# Substitutions in a minibinder against a YubB ferredoxin-like protein

The target is a bacterial YubB ferredoxin-like domain-containing protein.

Target sequence: MPNWCLNKLTVEHSDPAMVDRFEQTYNAGKTCNEFIPMPEHIGDEWFDWCVDNWGTKWDIGADIGTDKEERYGLKATRVGNQISCSFDSAWSPPIGLYEKLVELGYNVKASYFEPGMAFCGIYDNGFDNYIEYTNKDMIPVALWNEFDMEHFFSDDEIEA

Starting binder sequence: MSPVDEGIQKFREIQAAEGEQAANKYFMKKRMKLIEHFGGDEKPEVQRFVREVLALELAAKQQ

Folding the sequences together gives this model.
Amino acid sequence: MPNWCLNKLTVEHSDPAMVDRFEQTYNAGKTCNEFIPMPEHIGDEWFDWCVDNWGTKWDIGADIGTDKEERYGLKATRVGNQISCSFDSAWSPPIGLYEKLVELGYNVKASYFEPGMAFCGIYDNGFDNYIEYTNKDMIPVALWNEFDMEHFFSDDEIEA
Amino acid sequence: MSPVDEGIQKFREIQAAEGEQAANKYFMKKRMKLIEHFGGDEKPEVQRFVREVLALELAAKQQ
């Protein structure tokens, strides 16, 4: 099992067809593959390829999981030209996907939090403010609140 | 040169040539590859990679 990276993503595009495209593929759980297709016959190189191209081990989207997973994945929420979604990614946020979306004219803002390896950050239209934290004081209040990070720290870490 | 030493050297090169954002992008990818290579994020080799990169990041902030 990988460490799960928690993600909250907002994408926006002025072309309604591009908003439809993201929504459909996200709700189908094939987002990375839609925008950055994995080559057929990649074979044993699939892991390195996904890391290099998607920025994460596995695809992302709604309802990704096994038949026996009790996680009910929420579909994306759409308001006008904006889509908001929350998802888990293996080990790392899918920064490669975000870069491709920006290249295609999306406005992209995402927050991410990986408590196992103690990093978090904000991606904003090509700029990734990555934070490897060793204590709570290094974490921006906005991220702390967005991911309810108190639950990932001991009482001693909170009071220090 | 070990995969860890290679990774640290490459991080330094990217940090110097392209800045912290590009270096951090490389770090995130290389860490995943080292985790796969050594078989876990708790392995001493992976922890060494992370520790030494953190030191390089802190040194850059003292500018």

Every structure and outcome here comes from computational prediction, and none has been confirmed by experiment.

## What does V to Y at position 50 do?

This substitution is expected to hurt badly compared with the starting binder, which remains the baseline. V50, on the binder's third helix, only grazes the target's E132. With tyrosine there, the binder can no longer be placed reliably on the target. The large ring may not fit where valine does, though there are no dependable new contacts to confirm this.

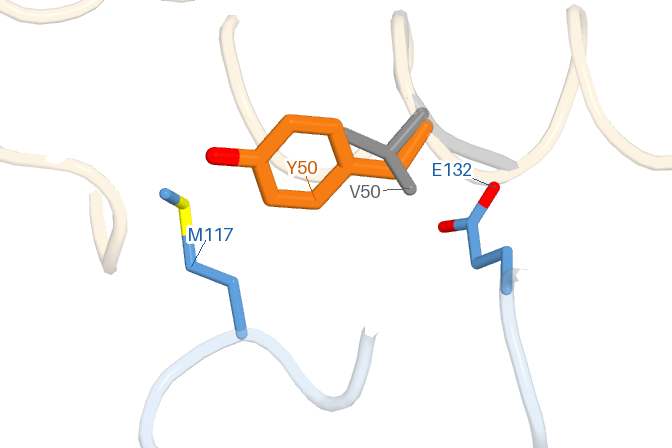
V to Y at position 50, overlaid on the baseline pose, with the old side chain in gray, the new one in orange and target residues M117 and E132 in blue. Only one of the repeated predictions is pictured each time, with dashes for its possible hydrogen bonds; the text follows the consensus of the predictions, so the two can differ.

## How does L to R at position 54 fare?

Arginine is expected to help a great deal, and this variant becomes the baseline. L54, also on the third helix, makes only glancing contact with the target's E132. R54 lies against that glutamate and forms a salt bridge with it. The gain probably comes from giving an acidic group a long, positively charged partner in place of a hydrocarbon.

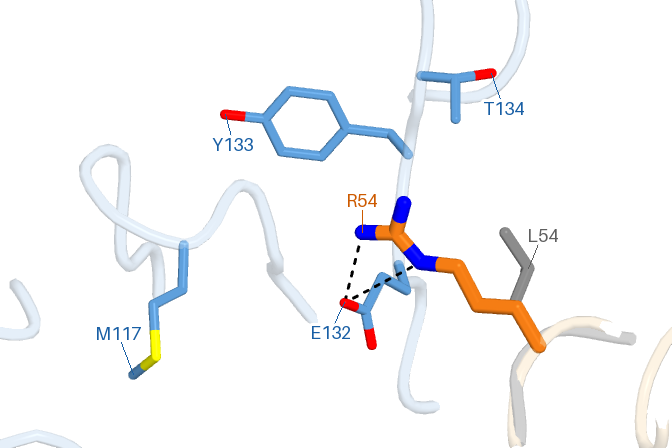
L to R at position 54, with target residues M117, E132, Y133 and T134.

## What happens with I to A at position 35?

It is expected to hurt severely, so isoleucine stays. From the binder's second helix, I35 rests against the target's W91 and M117, a hydrophobic pair. Alanine reaches only W91, and probably leaves this patch poorly covered. Other contacts also disappear, including the salt bridge from the binder's R31 to the target's E132.

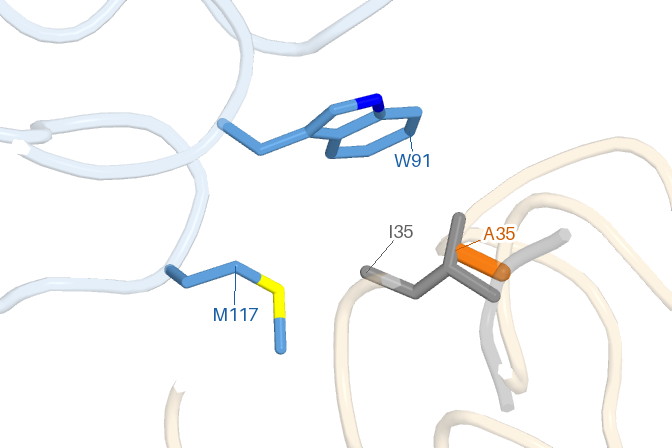
I to A at position 35, beside the target's W91 and M117.

## What is the effect of R to N at position 31?

The substitution is expected to hurt and is set aside. R31, on the second helix, lies along the target's M117 and pairs with its E132. Short, neutral asparagine loses the salt bridge and scarcely reaches M117. The binder's I35 and D41 also lose touch with M117, and new contacts to it from binder residues V50 and R54 apparently do not compensate.

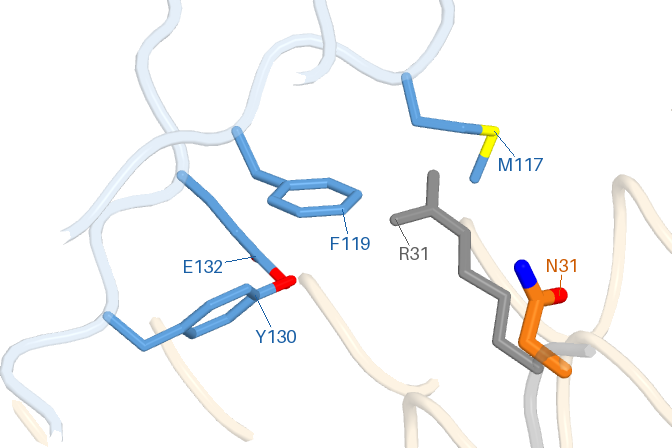
R to N at position 31, with target residues M117, F119, Y130 and E132.

## What comes of D to V at position 41?

Valine is expected to help, and it joins R54 in the baseline. D41 sits in a binder loop, against the target's W91 and M117, and hydrogen bonds to the target's N3. Valine gives up that bond but keeps the packing, while the binder's R31 gains contact with the target's F119. A nonpolar side chain likely suits this greasy patch better than a carboxylate, which is costly to pull out of water.

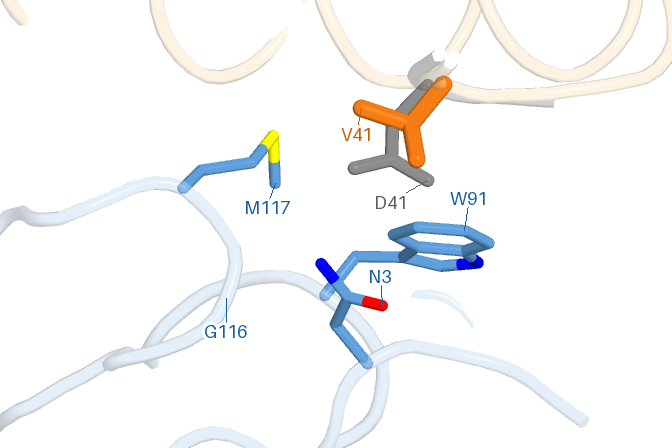
D to V at position 41, among the target's N3, W91, G116 and M117.

## What does K to N at position 33 do?

This change is expected to hurt considerably, and the baseline keeps lysine. On the second helix, K33 leans on the target's D48 and V51 and forms a salt bridge with its D52. Asparagine trades all of that for a hydrogen bond to D48, and the bridge between the binder's E36 and the target's K57 goes too. Losing both reach and charge is a plausible cause.

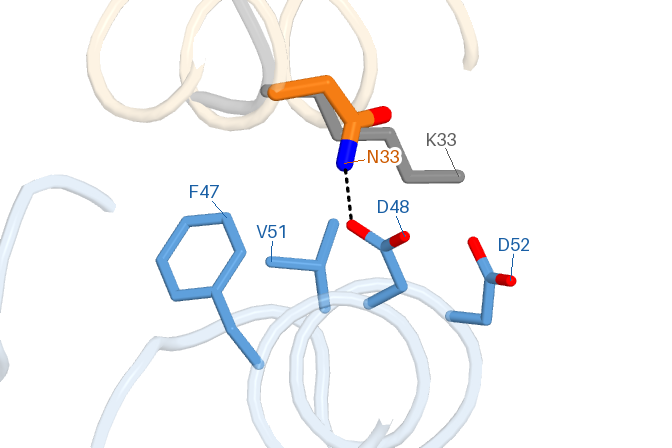
K to N at position 33, with target residues F47, D48, V51 and D52.

## How about K to M at position 33?

Methionine is expected to hurt and is not kept, though it costs less than asparagine. It preserves lysine's packing against the target's D48 and V51 but cannot form the salt bridge to D52. With the other contacts unchanged, this suggests that the positive charge itself matters beside these acidic residues.

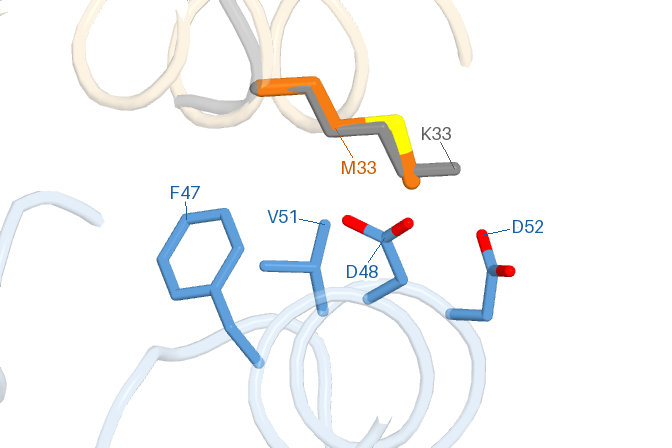
K to M at position 33, near the target's F47, D48, V51 and D52.

## What happens with E to D at position 57?

It is expected to hurt sharply, so the baseline stands. E57, on the binder's third helix, sits close to the target's E132, which is also negative. Aspartate keeps that charge on a shorter side chain, and the variant yields no trustworthy bound arrangement. The contacts do not explain why so small a change costs so much.

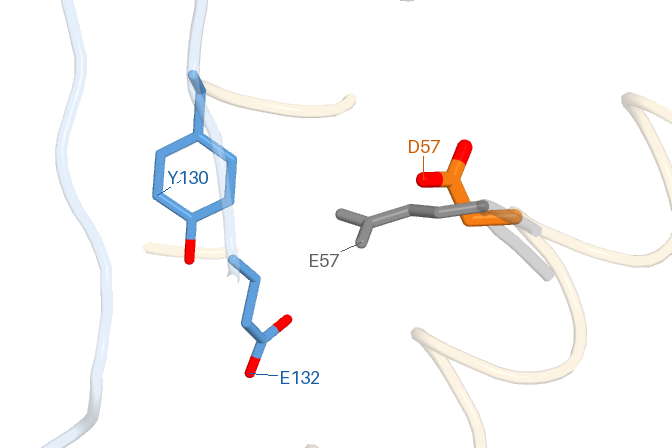
E to D at position 57, overlaid on the baseline pose, with target residues Y130 and E132.

## How does Q to K at position 21 fare?

Lysine here is expected to hurt, and glutamine stays. Q21, early in the second helix, touches the target's F127 and hydrogen bonds to the backbone of its G126. Lysine bonds to the target backbone at D128 instead and leaves F127. Since one backbone bond replaces another, the lost packing may be what matters.

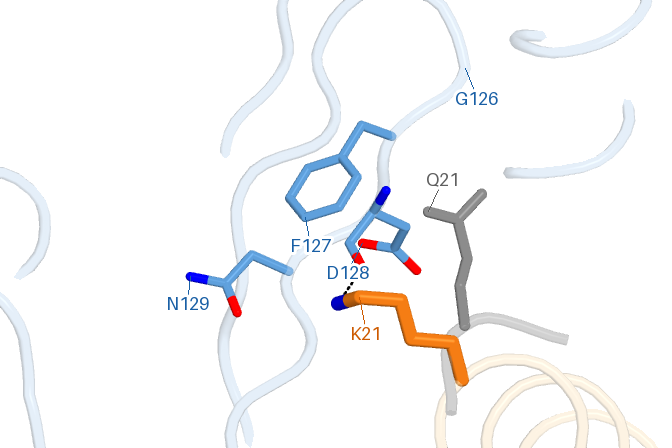
Q to K at position 21, with target residues G126, F127, D128 and N129.

## What is the effect of E to W at position 36?

The substitution is expected to hurt and is dropped. E36, on the second helix, rests on the target's F47 and forms a salt bridge with its K57. Tryptophan loses the bridge and spreads across the target's W46, F47 and W91. Broader aromatic contact does not by itself bring stronger predicted binding.

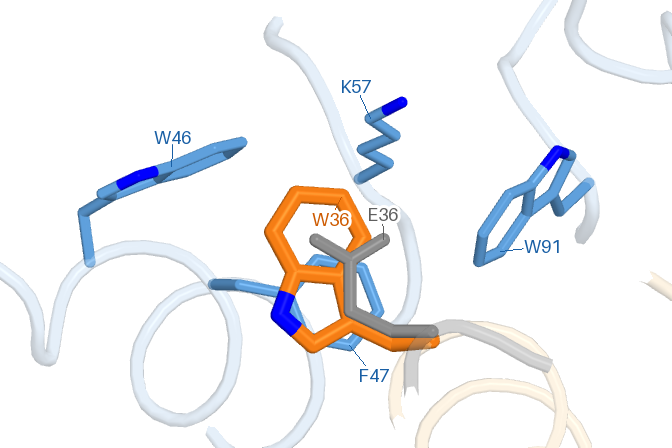
E to W at position 36, among the target's W46, F47, K57 and W91.

## What comes of Q to W at position 21?

Tryptophan is expected to hurt greatly, leaving the baseline as it is. Where glutamine meets the target's F127 and the backbone of G126, this variant has no reliably modelled position on the target at all. The rigid indole ring may simply be too bulky for the site.

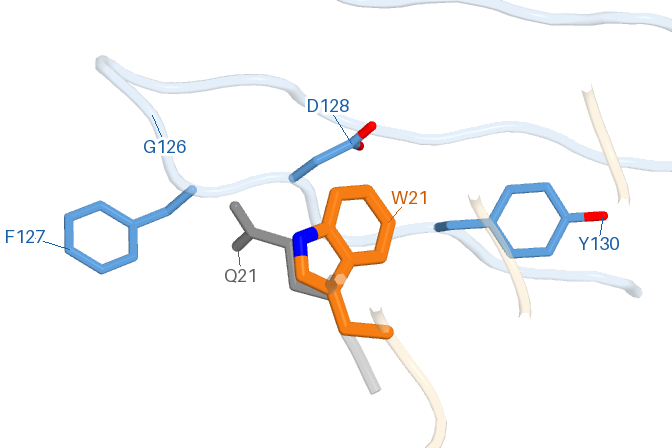
Q to W at position 21, overlaid on the baseline pose, with target residues G126, F127, D128 and Y130.

## What does K to Q at position 33 do?

It is expected to hurt, so lysine stays again. Glutamine still touches the target's V51, but it loses contact with D48 and offers D52 a neutral hydrogen bond in place of a salt bridge. Taken with methionine and asparagine, this suggests that losing the charge is costly, and losing the V51 packing as well is costlier.

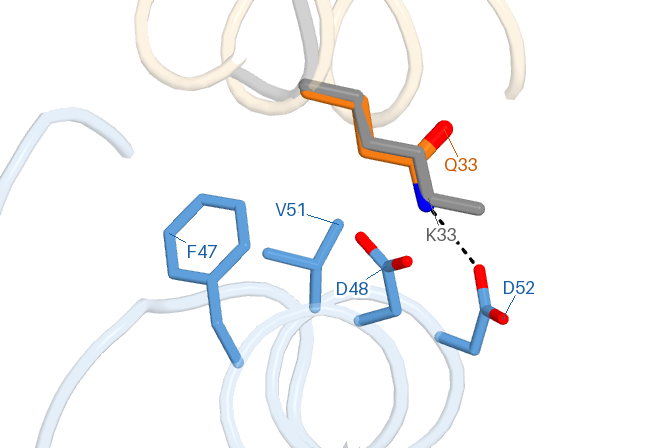
K to Q at position 33, with the target's F47, D48, V51 and D52.

## How about E to Q at position 36?

Glutamine is expected to hurt and is not carried forward. It stays on the target's F47, loses the salt bridge to K57 and picks up contact with W91. Tryptophan at this binder position shares all of those features, so either the missing charge or crowding near the target's W91 could be responsible.

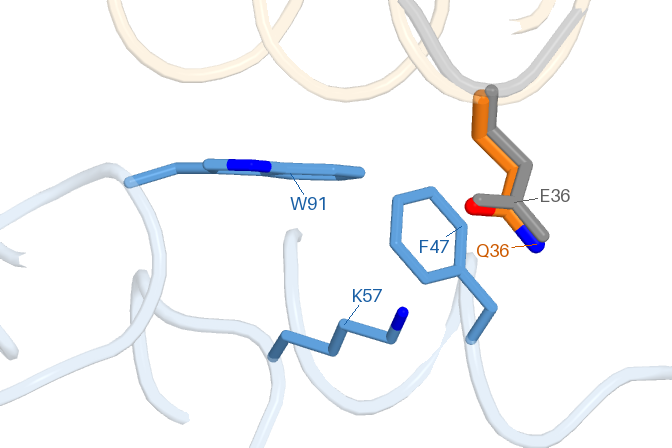
E to Q at position 36, beside target residues F47, K57 and W91.

## What happens with E to I at position 57?

This substitution is expected to help, and the baseline now carries I57 alongside V41 and R54. Isoleucine packs against the target's E132, where glutamate brings a like charge close. The binder's R54 also gains a hydrogen bond to the target backbone at Y133. Relief of charge repulsion is the likely reason, consistent with the poor result for aspartate, which keeps the charge.

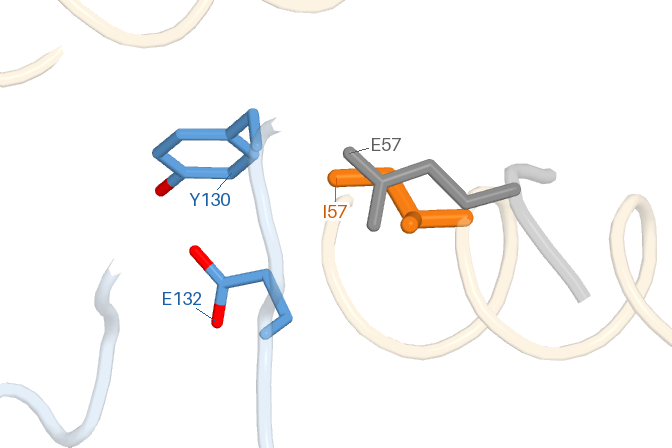
E to I at position 57, with target residues Y130 and E132.

## How does Q to V at position 21 fare?

Valine is expected to make little difference, and the baseline keeps glutamine. In this baseline, Q21 touches the target's F127 and hydrogen bonds to the backbone of its D128. Valine retains only the F127 contact. Lysine, which has a backbone bond but misses F127, does worse, so compact packing seems to count for more here than the hydrogen bond.

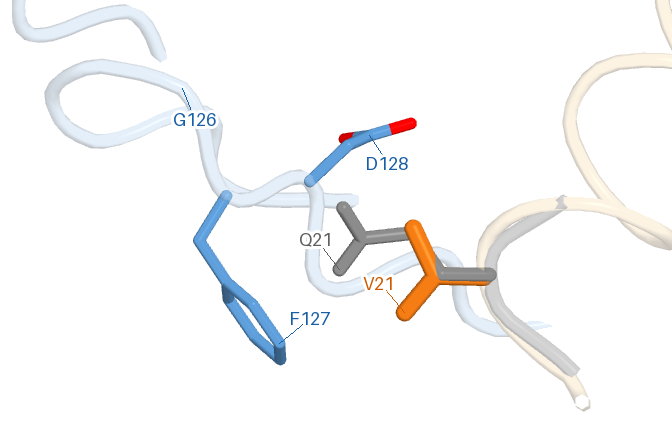
Q to V at position 21, near the target's G126, F127 and D128.

## What is the effect of E to A at position 36?

No real change is expected, and glutamate stays. Alanine keeps contact with the target's F47 and loses the salt bridge to K57, so that bridge looks dispensable, at least in this baseline. Unlike tryptophan and glutamine, alanine stays clear of the target's W91. Intruding there may better explain their penalties, although they are compared with an earlier baseline.

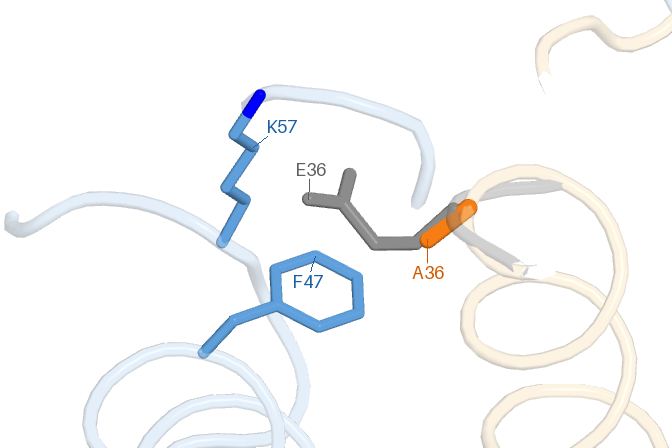
E to A at position 36, with target residues F47 and K57.

## What comes of R to I at position 31?

Isoleucine is expected to hurt heavily, so arginine is retained. In this baseline, R31 lies against the target's M117 and F119, hydrogen bonds to Y130 and pairs with E132. Isoleucine keeps only M117, and the binder's F27 and I35 lose contacts too. As with asparagine, a short, uncharged side chain seems unable to replace arginine's long stem and charged tip.

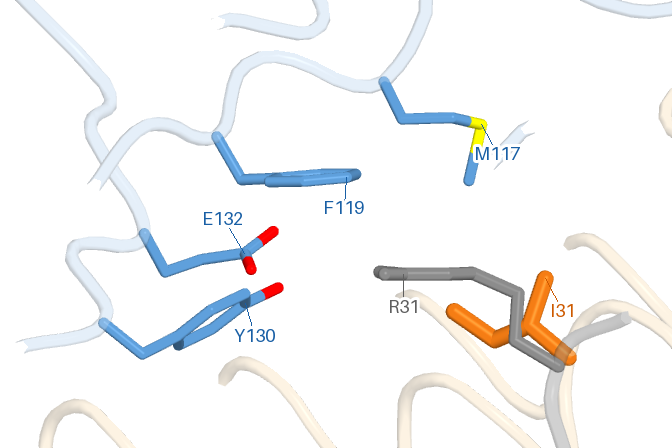
R to I at position 31, among the target's M117, F119, Y130 and E132.

## What does F to Y at position 27 do?

The substitution is expected to be roughly neutral and is not adopted. F27, on the second helix, sits against the target's Y130 and E132. Tyrosine keeps the Y130 contact and loses the one with E132. The aromatic packing that both rings provide is probably the more important part.

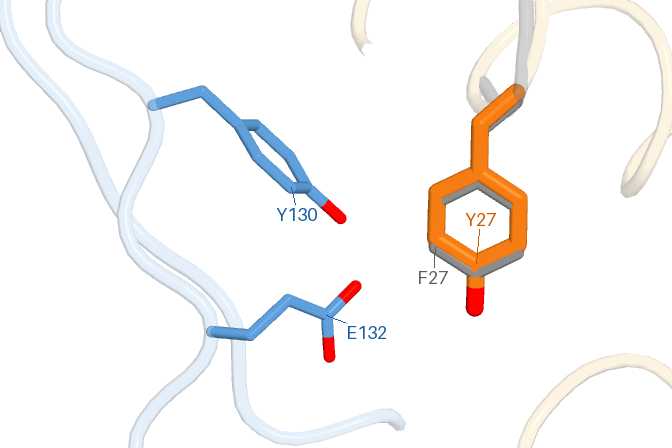
F to Y at position 27, beside target residues Y130 and E132.

## The final design and what the target wants

The best design overall combines D to V at position 41, L to R at position 54 and E to I at position 57. It is predicted to bind far better than the starting binder, and its interface is modelled with confidence.

Final binder sequence: MSPVDEGIQKFREIQAAEGEQAANKYFMKKRMKLIEHFGGVEKPEVQRFVREVRALILAAKQQ

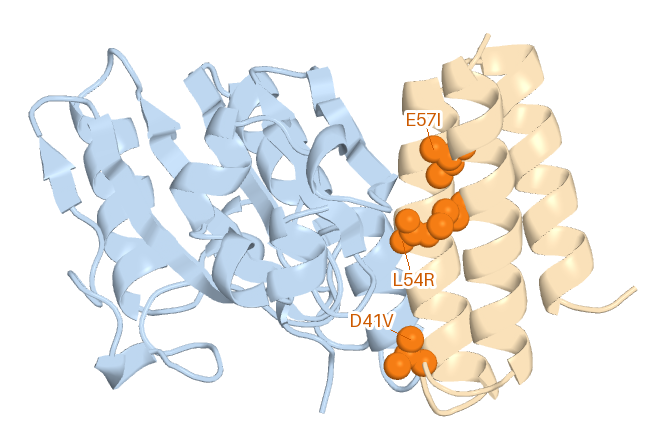
The whole final complex, with the target in pale blue, the binder in pale orange and the side chains that differ from the start as orange spheres.

The predictions favor long, positively charged side chains facing the target's acidic residues. The binder's R31 and R54 both pair with the target's E132, and the binder's K33 pairs with the target's D52. Each also packs against the target, so reach appears to matter along with charge. At binder position 57, close to E132, nonpolar isoleucine is preferred over either acid.

They also favor hydrophobic cover for the target's W91 and M117, supplied by the binder's I35 and V41. The second helix carries most of the remaining interface: its N24, F27 and M28 meet the target's Y130, its K29 and M32 meet the target's V51, and its K25 pairs with the target's E99. Of these, only position 27 is varied, and it accepts either phenylalanine or tyrosine. Binder position 21 accepts glutamine or valine against the target's F127, and position 36 accepts glutamate or alanine against the target's F47.

The changes to avoid in the binder, by these predictions, are neutral replacements at positions 31 and 33, a shortened side chain at 35, and acids at 41 and 57. Lysine at 21 and glutamine at 36 are also disfavored, as are large aromatic rings at 21, 36 and 50, even where they add contact.